# Interface changes in a minibinder against a Salinimicrobium receiver domain

The binder covered a largely nonpolar, helical face of its target, together with a neighbouring loop and a few charged residues at the rim. The target was a response regulator receiver domain-containing protein from Salinimicrobium, and the binder was a 91-residue miniprotein. Nothing was measured in the laboratory: all structures were predicted, and each effect was judged from the computed interface.

Target sequence: MNTDVVIIDDDAVVLFLHKILVEKSPLSSALFCFDNGNDAYSYLCNRTTNEPLLVLLDINMPGMSGWDLLDKISQEQCDNNVWVVMVTSSINSSDKERAAKYSRVIEYLEKPLSKEACETLHSRVQHLLHS

Starting binder sequence: SKEEEVERKVEEFREEVLKLYKENELTEEGIAKILRRVLRGSKDDKKEEYIEEFAKNVAQVLKEGLTEEEMEEKVEEIVQDAKIIIDALVD

Initially, binder helix 3 lay against target F16, I20, E23 and K24, and binder helix 4 against target L17, I20, L21, P112 and K115. Each mutant was made from, and compared with, the best design up to that point, called the working design.

## N57L

N57L was predicted to be beneficial. In binder helix 3, N57 had only grazed target A12, V13 and F16, whereas leucine packed against all three. A nonpolar side chain probably suited this patch better than an amide, which had no polar side chain to pair with there. The change entered the working design.

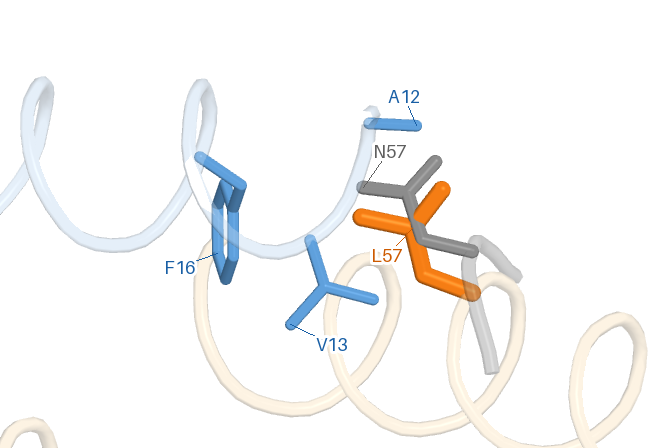
N57L beside target A12, V13 and F16, with the old side chain in gray, the new one in orange and target residues in blue. The close-ups each come from a single predicted structure, whose polar contacts are dashed; a bond that most other predictions lack is treated as absent in the text.

## A88V

A88V was expected to enhance affinity and was also kept. In binder helix 4, alanine had scarcely reached target I20 and K24, while valine packed on both, plausibly filling a small gap. Elsewhere, binder F54 gained contact with target L17, and binder K46 lost its salt bridge to target E23.

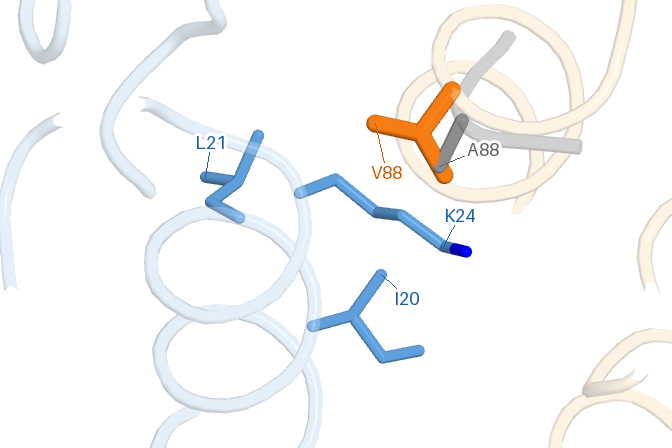
A88V with target I20, L21 and K24.

## L57M/I85L

L57M/I85L was predicted to be strongly deleterious and was discarded. Methionine retained the contacts of L57, but leucine at binder position 85, in helix 4, held target L17 and let go of I20. Binder Y50 lost its hydrogen bond to target E23, and binder E3 approached the like-charged target E116. These modest shifts did not readily explain so large an effect, and neither change was isolated.

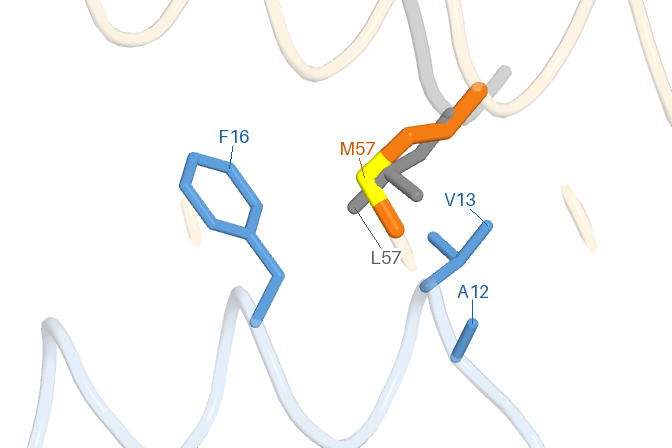
L57M with target A12, V13 and F16.

## F54L

A reduction in affinity was expected for F54L. The phenylalanine in binder helix 3 had packed on target L17, whereas leucine only brushed target V13 and F16. The smaller side chain apparently could not span the same distance, and F54 was retained.

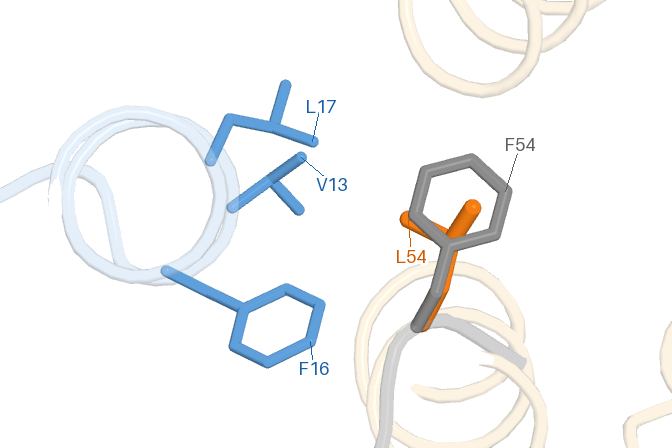
F54L with target V13, F16 and L17.

## Q80R

Q80R was predicted to be neutral. Q80, in binder helix 4, had no consistent target contact, and the longer arginine just reached target P112. That touch seemed too light to matter, and the working design was unchanged.

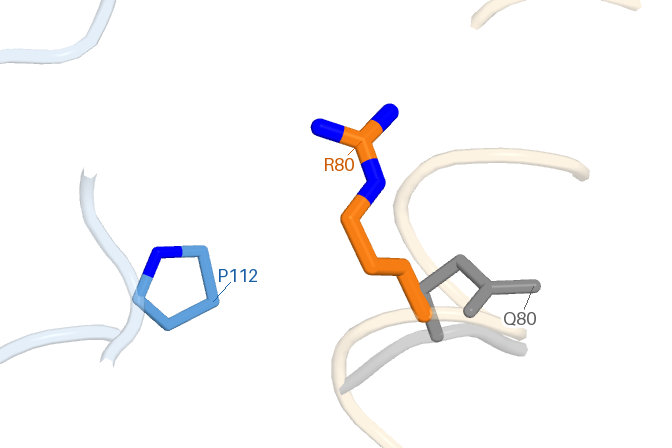
Q80R with target P112.

## Y50L

Y50L was expected to reduce affinity and was not kept. In binder helix 3, tyrosine had packed on target F16, I20 and K24 and hydrogen-bonded to E23. Leucine preserved only the F16 and I20 contacts, and binder I85 also came off target I20. The position appeared to need the reach of a large ring.

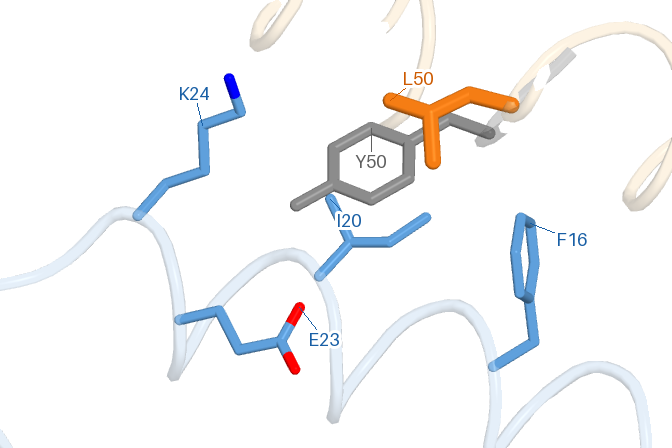
Y50L with target F16, I20, E23 and K24.

## Y50W/D87E

For Y50W/D87E, the predicted effect was neutral. Tryptophan packed on target F16, I20, E23 and K24 without the hydrogen bond, and binder I85 gained target F16. In binder helix 4, D87 had sat near the like-charged target E116, while glutamate made no steady contact. Aromatic coverage may thus have mattered more than the tyrosine hydroxyl, although the two changes could have offset each other. Neither was adopted.

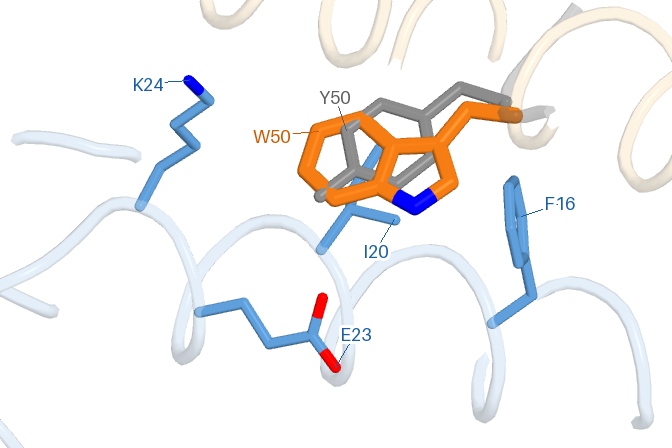
Y50W with target F16, I20, E23 and K24.

## D44N

D44N was predicted to be deleterious. D44, in a binder loop, had formed a salt bridge with target K24, but the similarly sized, uncharged asparagine had no lasting contact. The binder also lost the Y50 hydrogen bond to target E23 and the I85 contact with target I20. The negative charge probably secured this edge of the interface, and D44 stayed.

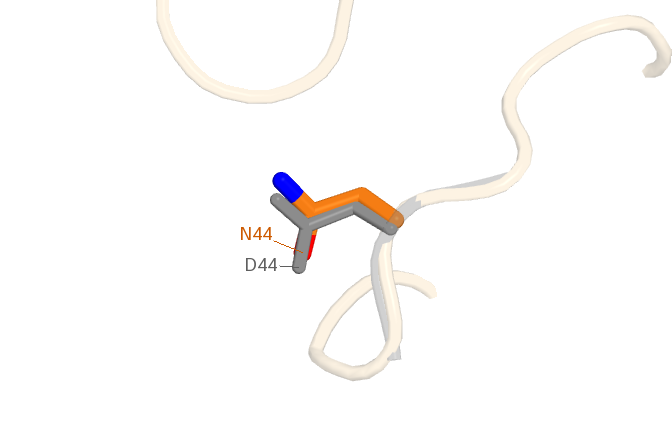
D44N, with the old binder laid onto the new pose and no target residue close enough to draw.

## E53D/L57K

Lower affinity was expected for E53D/L57K, which was set aside. In binder helix 3, the shorter aspartate still packed on target F16. Lysine kept target A12 and F16 but lost V13, and binder I85 lost target I20. Placing a charge against a nonpolar patch was a plausible cause, though E53D may have contributed.

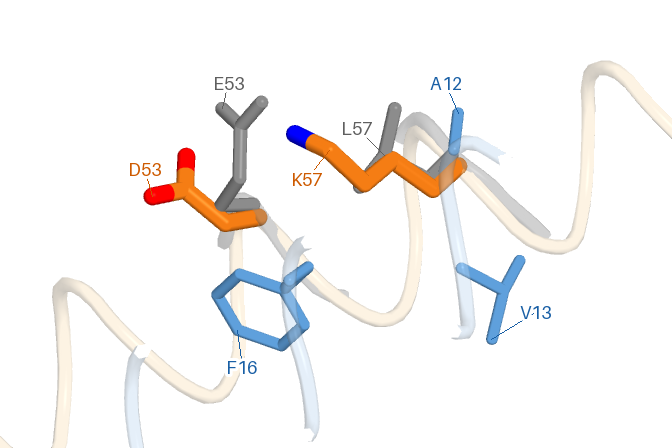
L57K and E53D with target A12, V13 and F16.

## D44K

D44K was predicted to be deleterious and was rejected. Reversing the charge in the binder loop abolished the salt bridge with target K24, and binder I85 again parted from target I20. Because asparagine had also fared poorly, the missing attraction could account for the result without any repulsion between the lysines.

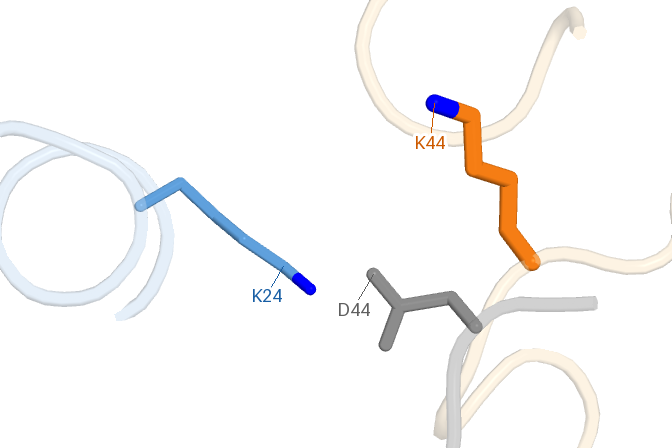
D44K with target K24.

## E49R/F54S

E49R/F54S was expected to reduce affinity sharply and was dropped. The complex could not be modelled with confidence, so no new contacts could be assigned. Both positions lay in binder helix 3, where E49 had no steady partner and F54 had packed on target L17. Given the F54L result, loss of the ring was the likelier cause, but E49R was not tested alone.

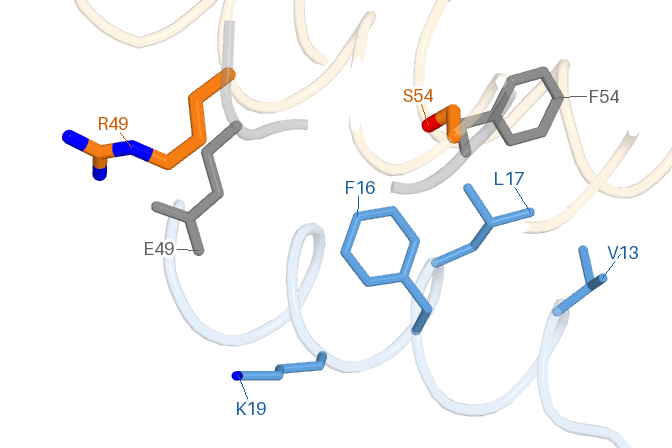
F54S and E49R with target V13, F16, L17 and K19.

## L57W/V88Y

A strongly deleterious effect was predicted for L57W/V88Y, and it was not carried forward. No reliable binding arrangement emerged. Binder L57 had fitted against target A12, V13 and F16, and binder V88 against target I20 and K24. One or both aromatic replacements may have been too bulky for these sites.

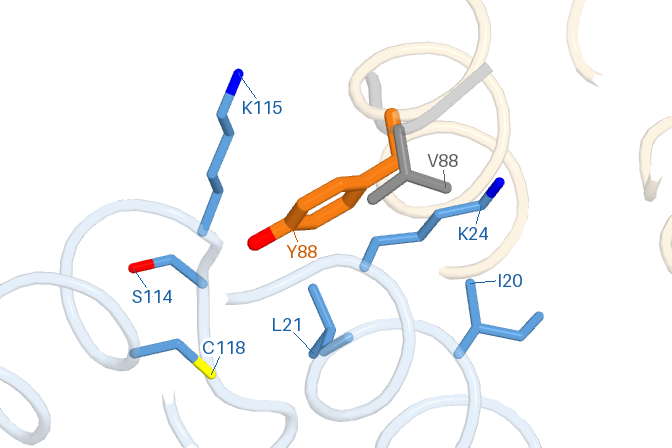
V88Y with target I20, L21, K24, S114, K115 and C118.

## Q80R/I84V

Q80R/I84V was predicted to be beneficial and became the working design. In binder helix 4, valine kept the isoleucine's contacts with target L17, L21 and P112, while arginine now packed on P112. Binder V58 gained target V13, although binder I85 lost target I20. Since Q80R alone had been neutral, the gain seemed to require I84V, by itself or together with the arginine. Removing a methyl group may have let the helix settle closer.

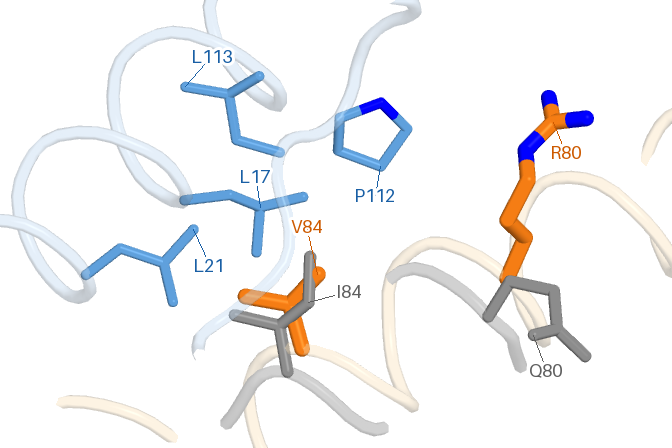
I84V and Q80R with target L17, L21, P112 and L113.

## I85P

I85P was expected to leave affinity essentially unchanged. Proline packed on target I20 instead of L17. Binder K46, F54 and V84 gained contacts with target K24, F16 and I20, respectively. These may have compensated for the lost contact and for the strain that proline usually brings to a helix. I85 was retained.

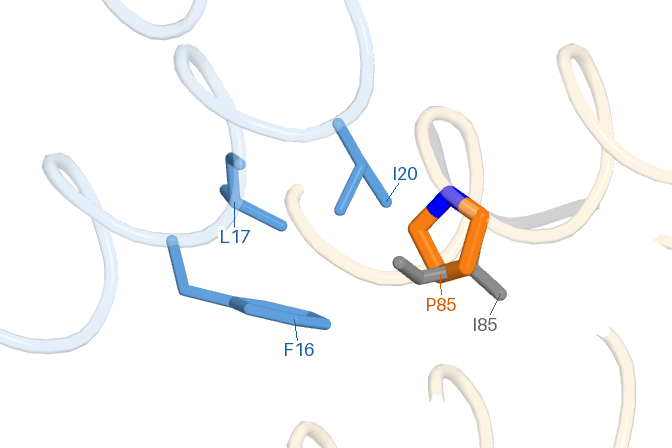
I85P with target F16, L17 and I20.

## D87H

The prediction for D87H was neutral, and it was not adopted. Histidine packed on target K115 as aspartate now did, while binder E3 moved near the like-charged target E116. An acid did not appear essential at this rim position.

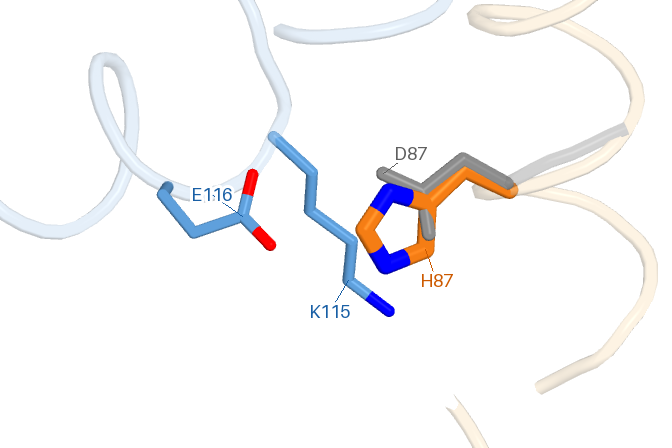
D87H with target K115 and E116.

## D44E

D44E was predicted to be neutral. Glutamate preserved the salt bridge from the binder loop to target K24. Alongside D44N and D44K, this suggested that negative charge mattered more than side-chain length. The working design kept D44.

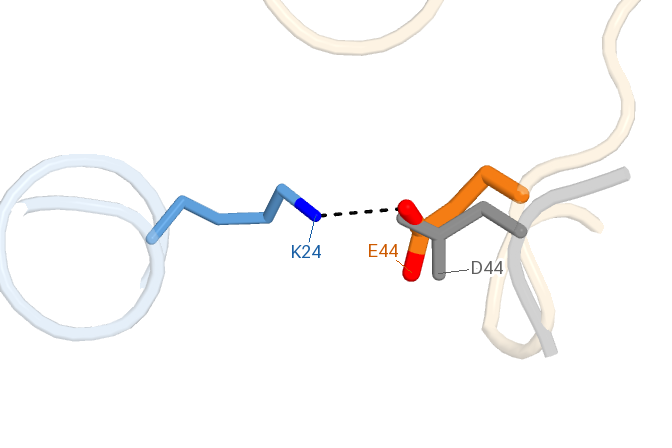
D44E with target K24.

## Y50S/V84W

Y50S/V84W was expected to reduce affinity greatly and was discarded. Serine made only glancing contact with target F16 and I20, and tryptophan held target L17 and P112 but lost L21. Binder R80, D87 and V88 lost target P112, K115 and I20, respectively. The serine probably left a gap while the tryptophan pushed helix 4 away, but their effects could not be separated.

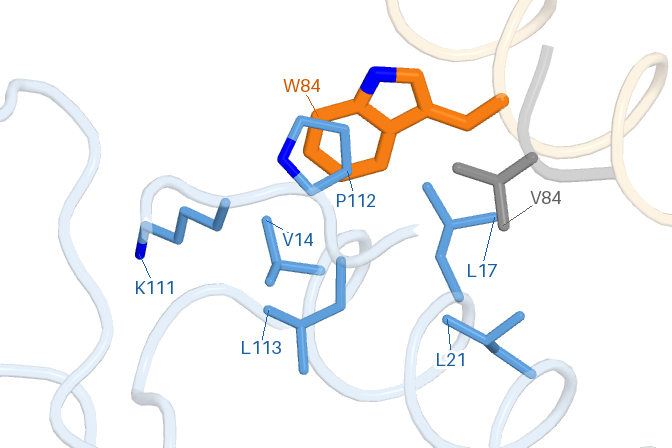
V84W with target V14, L17, L21, K111, P112 and L113.

## N57L/Q80R/I84V/A88V

The best design overall carried N57L/Q80R/I84V/A88V. Its interface was modelled with confidence, and it was predicted to be far better than the starting binder.

Final binder sequence: SKEEEVERKVEEFREEVLKLYKENELTEEGIAKILRRVLRGSKDDKKEEYIEEFAKLVAQVLKEGLTEEEMEEKVEEIVRDAKVIIDVLVD

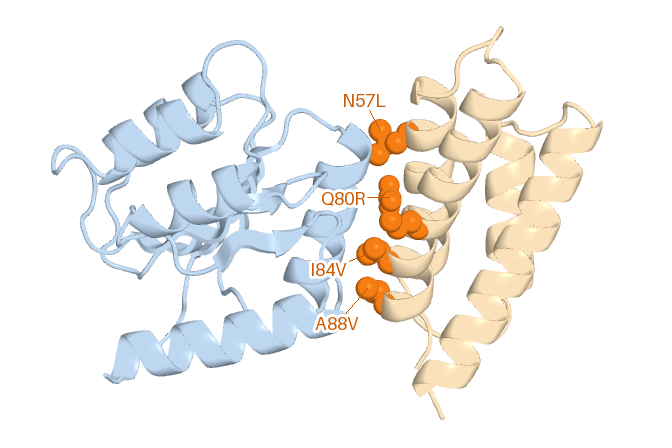
The final complex, with the target in pale blue, the binder in pale orange and side chains that differ from the start as orange spheres.

## What the predictions favored

The predictions favored nonpolar side chains sized to fit the target's helical face. Binder helix 3 did best with leucine at 57 against target A12, V13 and F16, phenylalanine at 54 against target V13 and L17, and a large aromatic at 50 across target F16, I20 and K24. Binder helix 4 did best with compact valines: one at 88 against target I20 and K24, and one at 84, accompanied by R80, against target L17, L21 and P112. At the rim, binder position 44 needed an acid of either length to pair with target K24, whereas position 87 was more permissive and position 85 tolerated proline.

The predictions argued against shrinking the binder's aromatics at 50 or 54 and against neutralizing or reversing the charge at 44. Lysine or methionine at 57, leucine at 85, and large rings at 57, 84 or 88 were also disfavored, with less certainty because each appeared only in a double mutant.